# Mutating a minibinder against a RinA family regulator

A tyrosine on a loop, its ring beside a largely helical surface rich in charged side chains, was the most distinctive residue of this binding site. The target was a RinA family phage transcriptional regulator from Bacillota, possibly just one domain of it, and the binder was a 79-residue minibinder. Nothing was measured experimentally: all structures and binding effects here are computed predictions.

Target sequence: MSEDRKRDNRFRTVEKLLYIHHDCEKTRYPQLDKAIDRIRDDKYYPIIEMRYFRKMKMDEIIEKLPYSRKTVYDKRNKLIDRIIDVMYADDIMKEIMETKKDA

Starting binder: SSASYDEVYEAGEELLEEMIESGEIDLSEAFDPAVQQAFAQRLFRRLRDKFPGRSDAQLMSIARDQAMQTFVDYLARQA

Predicted starting complex, target first:
């Protein structure tokens, strides 16, 4: 499986997990909680809260925040990437080590 | 045929459905690291049978990613 497809799968998985996280105790996941704590003080954190916890559509978020559409999407994507880095840290490290070996 | 994303995804769904029907898995513990690892190890064995030309390390990495995706997708459908 290519690295781009693997990242896309992880991105979609994190989105779904964030979306259900707030409403369901069954989705308690310490690494997700850790990742959310690490981004909570980011200037753009409200995008995550509005999109996934408050269930707002992107157009509604863009209307309410003082940022361009491009900025809202770019920053949402970068915050999700930071969550991926925390949740998949061990797997990413192993993938990096495998790439350096020149199998 | 090539080891497609669809075949890995379907294997994950089949395994989860079987384990739920048999009572082997409790979704209240879906994100317990031990539960995730046990599911991934079972999925890995199934993937090894399906894709005998791939390394164990590659298949185990695939199985770990798929385990998370499978549980999350199932829970999202319930919500």
């Amino acid at each position: 499986m290519s690295e781009d497809r693997k990242r896309d799968n992880r991105f979609r998985t994190v989105e779904k997990l964030l979306y259900i996280h707030h409403d369901c105790e069954k989705t308690r996941y310490p690494q997700l909680d850790k990742a959310i704590d690490r981004i909570r003080d980011d200037k753009y954190y409200p995008i995550i809260e509005m999109r996934y916890f408050r269930k707002m559509k992107m157009d509604e978020i863009i209307e309410k925040l003082p940022y361009s559409r491009k900025t809202v999407y770019d920053k949402r994507n970068k915050l999700i990437d930071r969550i991926i880095d925390v949740m998949y840290a061990d797997d990413i490290m192993k993938e990096i080590m495998e790439t350096k070996k020149d199998a | 045929s090539s080891a497609s994303y669809d075949e890995v995804y379907e294997a994950g769904e089949e395994l989860l459905e079987e384990m739920i029907e048999s009572g082997e898995i409790d979704l209240s513990e879906a994100f317990d690291p031990a539960v995730q690892q046990a599911f991934a190890q079972r999925l890995f064995r199934r993937l090894r049978d399906k894709f005998p030309g791939r390394s164990d390390a590659q298949l185990m990495s695939i199985a770990r990613d798929q385990a998370m995706q499978t549980f999350v997708d199932y829970l999202a459908r319930q919500a």

In the starting model, the binder's third helix supplied most of the interface. Its Met68 lay against that tyrosine, target Tyr29, and its Val72 against Thr13, Lys16 and Leu17. Binder Arg64, Asp65 and Asp73 formed salt bridges with target Asp91, Arg10 and Lys16, respectively. Each design was made from the current lead and compared with it. Mutations always refer to the binder.

## A76Y

Binder Ala76, on the third helix, only grazed target Ile20. With tyrosine there, the design ranked far better and became the current lead. The ring lay against target Lys16, Tyr19 and Ile20, probably covering nonpolar surface that a methyl group could not reach.

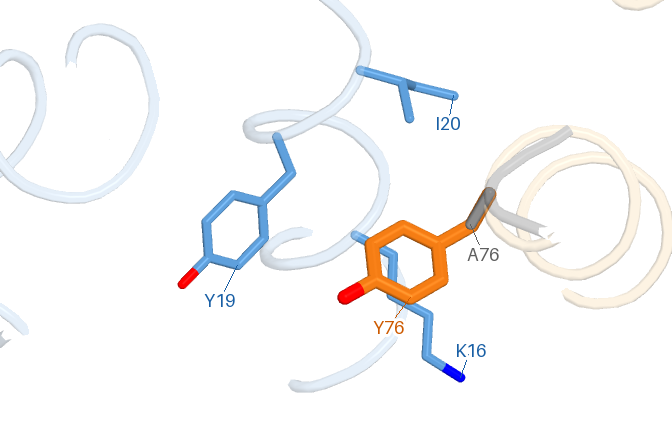
A76Y beside target Lys16, Tyr19 and Ile20, with the old side chain gray, the new one orange and target residues blue. These views use one predicted model apiece and draw its polar contacts as dashes; only those that persist from model to model count as bonds in the text.

## A3Y+M68Y

Ala3, on the binder's first helix, brushed target Met1, while Met68 rested on target Tyr29. The pair brought a large predicted loss. Tyr3 now leaned on Met1, and Tyr68 reached target Tyr88 as well as Tyr29. These added contacts did not explain the result, and neither mutation could be blamed individually.

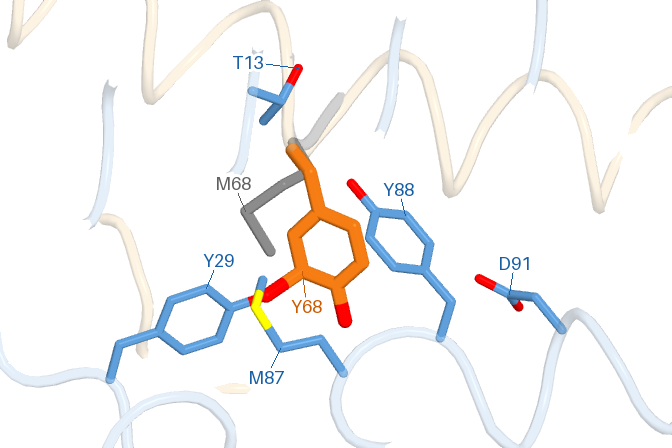
M68Y with target Thr13, Tyr29, Met87, Tyr88 and Asp91.

## Y5D+Q58E+D65N

Binder Tyr5 lay against target Arg5 and Asn9, and Gln58 skimmed target Glu98. Asp65 paired with target Arg10 and touched Tyr88, close to the similarly charged Asp91. This design ranked worse. Asp5 gained a salt bridge to Arg5, Glu58 made no lasting contact, and Asn65 only hydrogen-bonded to Arg10. Losing the charge pair at 65 may have outweighed the new one.

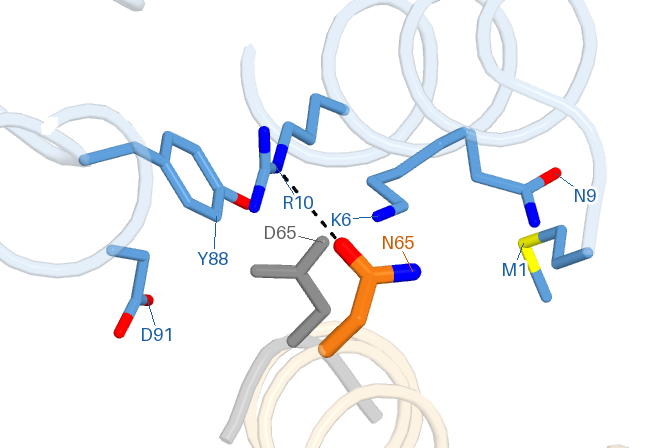
D65N among target Met1, Lys6, Asn9, Arg10, Tyr88 and Asp91.

## D73R

Binder Asp73, on the third helix, formed a salt bridge with target Lys16. Reversing its charge gave a large predicted loss, and the complex could not be modelled reliably. An arginine facing the lysine would plausibly turn attraction into repulsion.

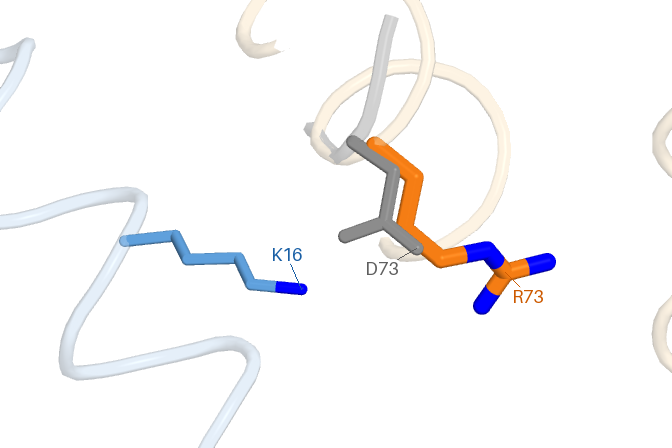
D73R overlaid on the earlier pose, with target Lys16.

## V8S+A57L

Val8, on the binder's first helix, had no consistent contact with the target, and Ala57, on the third, just reached target Glu98. The ranking stayed about level, so the current lead was kept. Both replacements remained similarly peripheral, which likely explained the small effect.

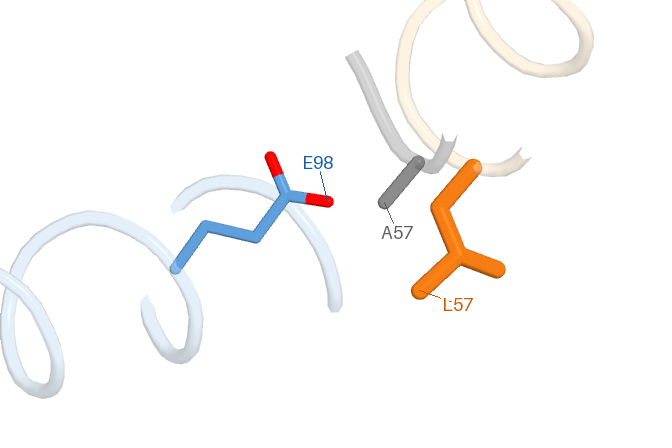
A57L near target Glu98.

## Y5R+S61G+Y76K

Binder Tyr5 rested on target Arg5 and Asn9, Ser61 brushed Lys6 and Glu95, and Tyr76 covered Lys16, Tyr19 and Ile20. The combination ranked far worse, with no dependable binding geometry. All three were suspects: the new positive charges would face target Arg5 and Lys16, and glycine tends to destabilize a helix.

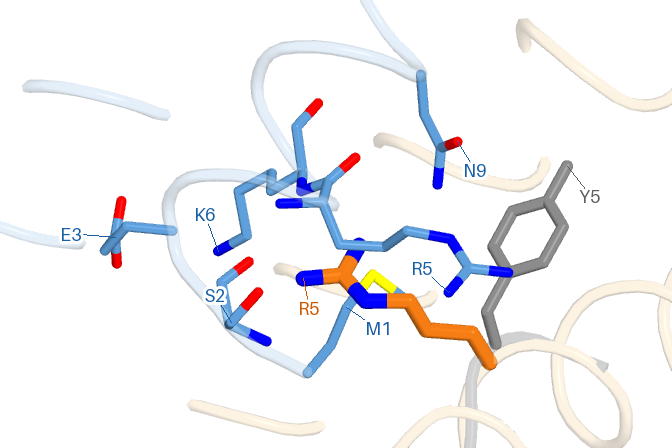
Y5R superimposed on the earlier pose, with target Met1, Ser2, Glu3, Arg5, Lys6 and Asn9.

## R54T+Y76E

Arg54, in a binder loop, grazed target Met1, and Tyr76 sat on target Lys16, Tyr19 and Ile20. A large predicted loss followed. Thr54 lost touch with the target, while Glu76 formed a salt bridge to Lys16 but gave up Tyr19 and Ile20. A charge pair seemed a poor substitute for the ring's coverage.

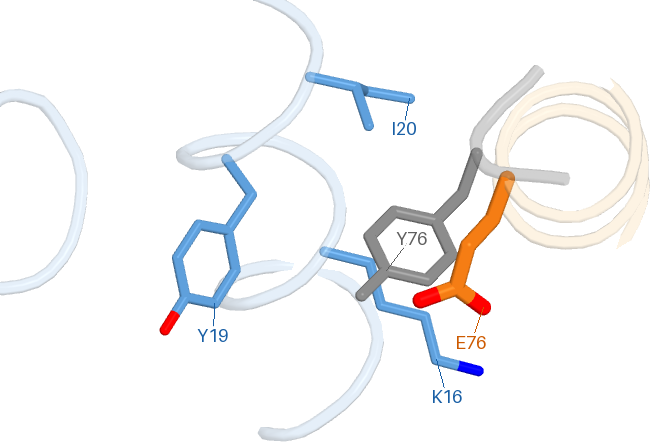
Y76E beside target Lys16, Tyr19 and Ile20.

## Y5H+V72Q

Binder Tyr5 touched target Arg5 and Asn9, while Val72 nestled among Thr13, Lys16 and Leu17. The design ranked far worse, and its placement on the target was uncertain. A longer, polar glutamine may have fitted valine's compact spot badly, though His5 could also have contributed.

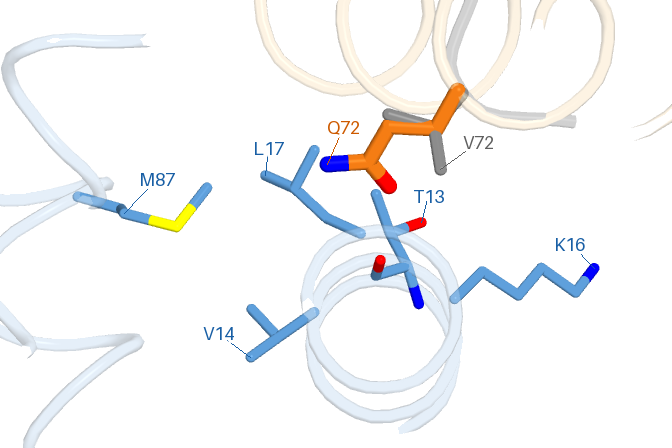
V72Q laid onto the earlier pose, with target Thr13, Val14, Lys16, Leu17 and Met87.

## E29L+F31L

In a binder loop, Glu29 made no persistent contact, whereas Phe31 lay against target Leu17, Thr27 and Tyr29. This predicted gain made the design the current lead. Leu31 kept Thr27 and Tyr29 but released Leu17, and Leu29 stayed off the target. Elsewhere, binder Tyr5 gained a hydrogen bond to target Asn9, and binder Leu75 left Ile20. The contacts offered no clear explanation.

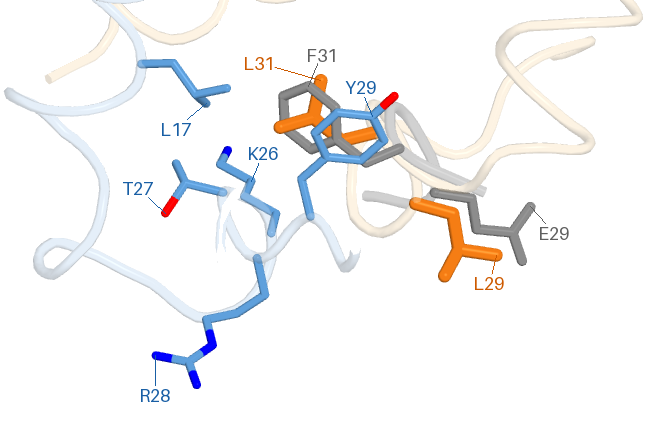
F31L and E29L near target Leu17, Lys26, Thr27, Arg28 and Tyr29.

## L75D+A79P

Binder Leu75, on the third helix, leaned on target Lys26, and the terminal Ala79 brushed Ile20 and Asp23. Together the mutations ranked worse. Asp75 made a salt bridge to target Arg28 and a hydrogen bond to Tyr29, while Pro79 made no stable contact. Nearby contacts rearranged, with binder Leu31 trading target Thr27 for Arg28. The new polar bonds perhaps failed to repay the cost of stripping water from an aspartate.

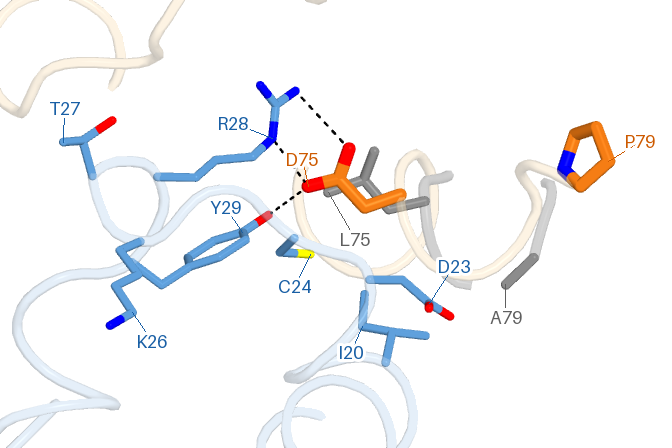
L75D and A79P with target Ile20, Asp23, Cys24, Lys26, Thr27, Arg28 and Tyr29.

## M68L+Q69A

Binder Met68 rested on target Tyr29, and neighboring Gln69 lightly touched Asn9 and Thr13. The result ranked better and took over as the current lead. Leu68 contacted both Thr13 and Tyr29, while Ala69 only skimmed Thr13. Binder Ile62, Asp65 and Leu75 also picked up target Met1, Tyr88 and Ile20, respectively. A branched leucine beside a small alanine may have let the helix settle more snugly.

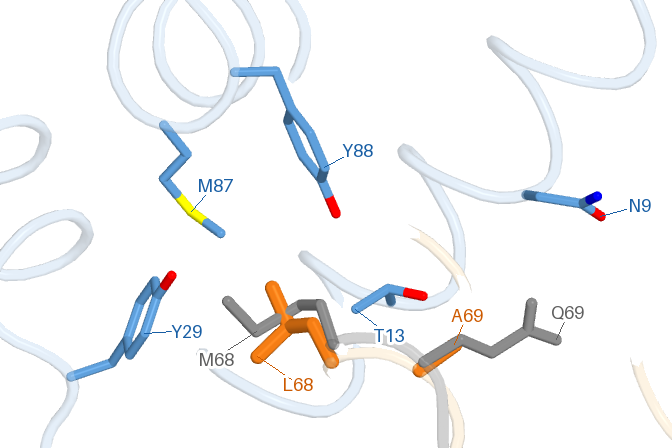
M68L and Q69A with target Asn9, Thr13, Tyr29, Met87 and Tyr88.

## Y5D+L29R+D73N

Binder Tyr5 now lay against target Met1 and Arg5 and hydrogen-bonded to the Lys6 backbone. Leu29 was off the interface, and Asp73 paired with target Lys16. The trio produced a predicted gain and became the current lead.

Asp5 kept Met1 and added a salt bridge to Arg5, Arg29 stayed clear of the target, and Asn73 held Lys16 through a hydrogen bond. Binder Ile62 let go of Met1. The new salt bridge may have helped, but Y5D had also appeared in a design that ranked worse, so its own effect remained unresolved.

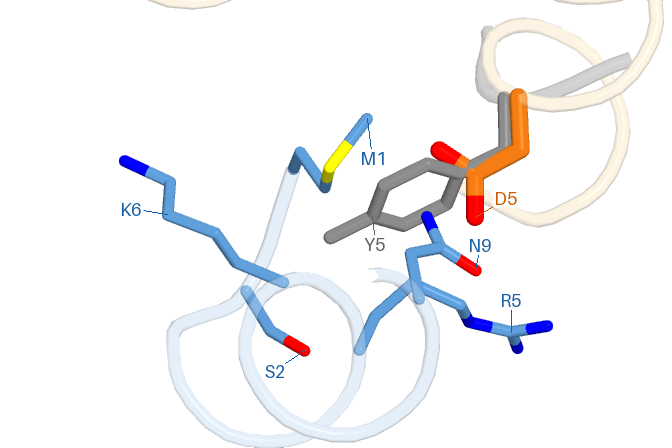
Y5D among target Met1, Ser2, Arg5, Lys6 and Asn9.

## S61W+R64H+L68R

Along the binder's third helix, Ser61 had faint contacts with target Lys6, Arg10, Asp91 and Glu95. Arg64 paired with Asp91 near the positive Lys94, and Leu68 touched Thr13 and Tyr29. This design ranked far worse. Trp61 lay against Lys6 and Glu95, and His64 hardly reached Asp91. Arg68 took over that salt bridge, touched Tyr88 and hydrogen-bonded to Tyr29 and the Met87 backbone, but left Thr13. Burying a charge in leucine's place may have been costly.

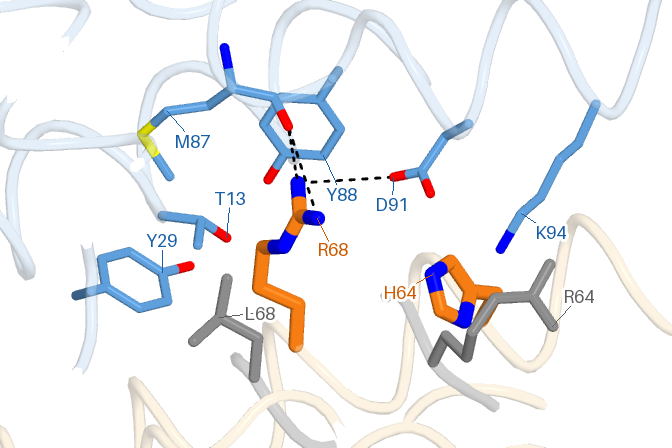
L68R and R64H with target Thr13, Tyr29, Met87, Tyr88, Asp91 and Lys94.

## D5Q+L68Q

Binder Asp5 touched target Met1 and paired with Arg5, while Leu68 sat against Thr13 and Tyr29. The predicted loss was large. Gln5 had only a hydrogen bond to target Asn9. Gln68 kept leucine's partners and hydrogen-bonded to Tyr29 and Tyr88, but binder Leu75 lost target Thr27. The missing salt bridge, the polar group at 68, or both could have been responsible.

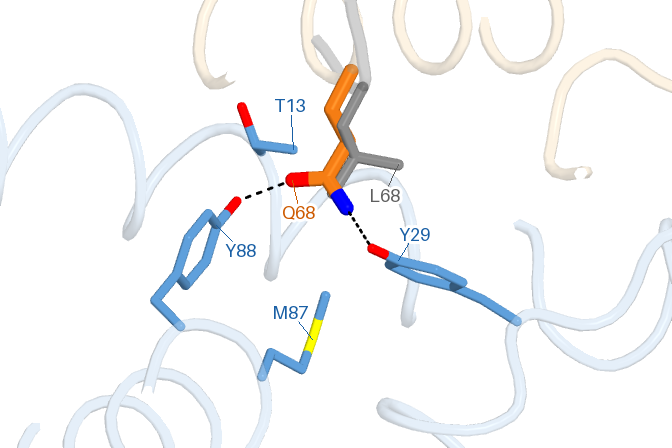
L68Q beside target Thr13, Tyr29, Met87 and Tyr88.

## L27H+L31R

In the binder loop, Leu27 grazed target Lys26, and Leu31 rested on Thr27 and Tyr29. The pair ranked far worse. The binder moved on the target, leaving His27 without a regular partner and Arg31 against target Arg28. Binder Leu75 also lost Thr27. Arginine probably suited this loop poorly, with target Lys26 and Arg28 already supplying positive charge.

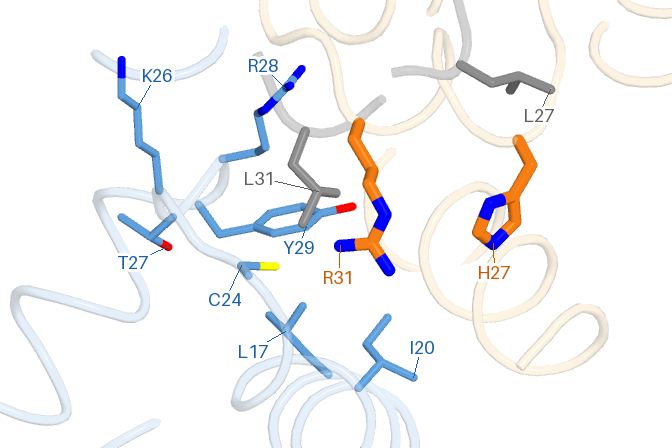
L31R and L27H with target Leu17, Ile20, Cys24, Lys26, Thr27, Arg28 and Tyr29.

## S28T+L75F+Y76K

Binder Ser28 brushed target Lys26, Leu75 contacted Ile20 and Thr27, and Tyr76 covered Lys16, Tyr19 and Ile20. The outcome was a large predicted loss, without a trustworthy model of the complex. Replacing the ring with a positive charge beside Lys16 was a likely cause, although Phe75 might also have crowded the interface.

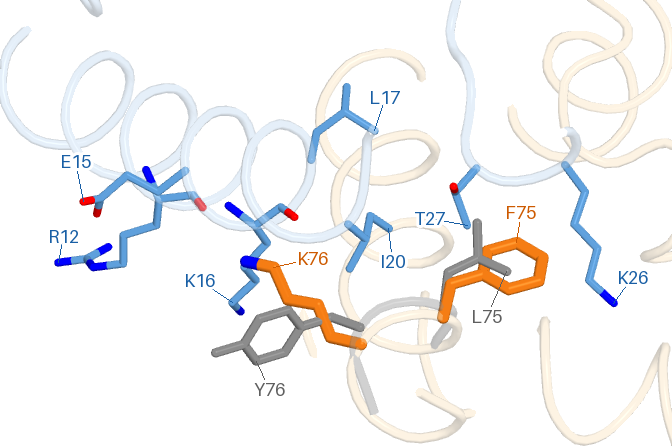
L75F and Y76K overlaid on the earlier pose, with target Arg12, Glu15, Lys16, Leu17, Ile20, Lys26 and Thr27.

## R64F+L68W

Binder Arg64 formed its salt bridge with target Asp91, and Leu68 lay against Thr13 and Tyr29. With both made aromatic, the design ranked far worse. Phe64 met target Tyr88, Met93, Ile96 and Met97, while Trp68 met Leu17, Tyr29, Met87 and Tyr88. However, the binder was displaced, and its Asp5 lost target Met1 and Arg5. The bulky rings apparently found new surface at the expense of existing contacts.

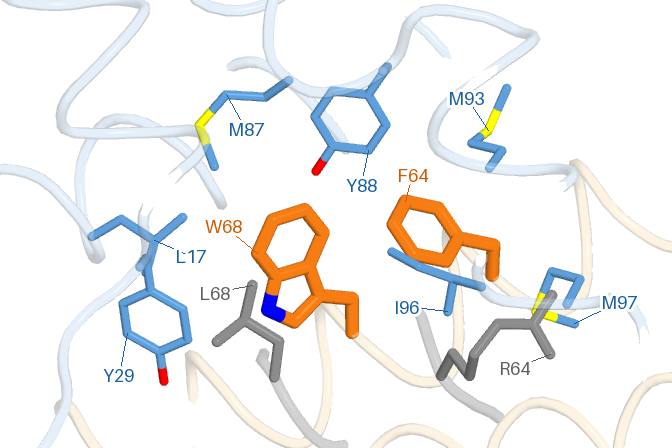
L68W and R64F with target Leu17, Tyr29, Met87, Tyr88, Met93, Ile96 and Met97.

## R64N+D65E

Binder Arg64 paired with target Asp91, and Asp65 paired with Arg10 while touching Tyr88. This design ranked worse. Asn64 no longer engaged the target. Glu65 kept Arg10 and Tyr88 but sat near the negative Glu95 as well as Asp91, and binder Asp5 fitted less closely against target Arg5. A lost salt bridge and added repulsion probably both counted.

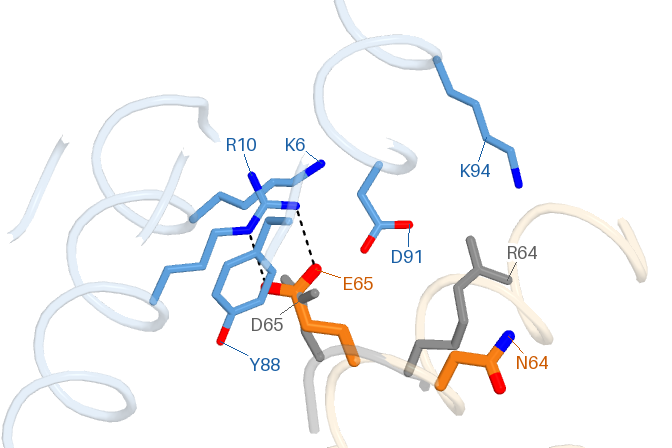
D65E and R64N with target Lys6, Arg10, Tyr88, Asp91 and Lys94.

## The resulting binder

The best design came from Y5D+L29R+D73N. Relative to the start it carried Y5D+E29R+F31L+M68L+Q69A+D73N+A76Y, and it ranked far better, with a confidently predicted interface.

Final binder: SSASDDEVYEAGEELLEEMIESGEIDLSRALDPAVQQAFAQRLFRRLRDKFPGRSDAQLMSIARDQALATFVNYLYRQA

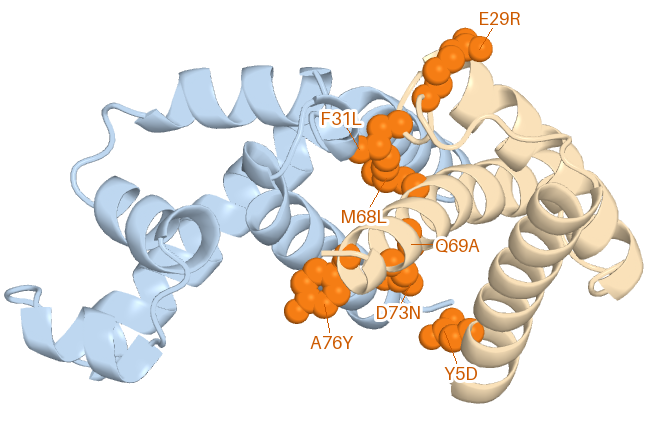
The final complex, with the target pale blue, the binder pale orange and side chains that differ from the start as orange spheres.

## What this target wants from a binder

The predictions favored a third helix with nonpolar packing flanked by matched charges. The clearest preference, shown by a single mutation, was tyrosine at binder position 76, covering target Lys16, Tyr19 and Ile20. Evidence from combined mutations favored medium-sized aliphatic residues nearby: Leu68 against target Thr13 and Tyr29, Val72 against Thr13, Lys16 and Leu17, Leu75 against Ile20 and Thr27, and the loop's Leu31 against Thr27 and Tyr29.

Around that core, the models favored binder Arg64 opposite target Asp91, Asp65 opposite Arg10 and, more tentatively, Asp5 opposite Arg5. Position 73 accepted aspartate or asparagine facing target Lys16.

The predictions argued against positive charge near Lys16, polar or charged replacements in the nonpolar core, and bulky aromatics at 68. Several such designs gained hydrogen bonds or extra packing and still ranked worse, suggesting that the fit of each side chain mattered more than how much of the target it touched.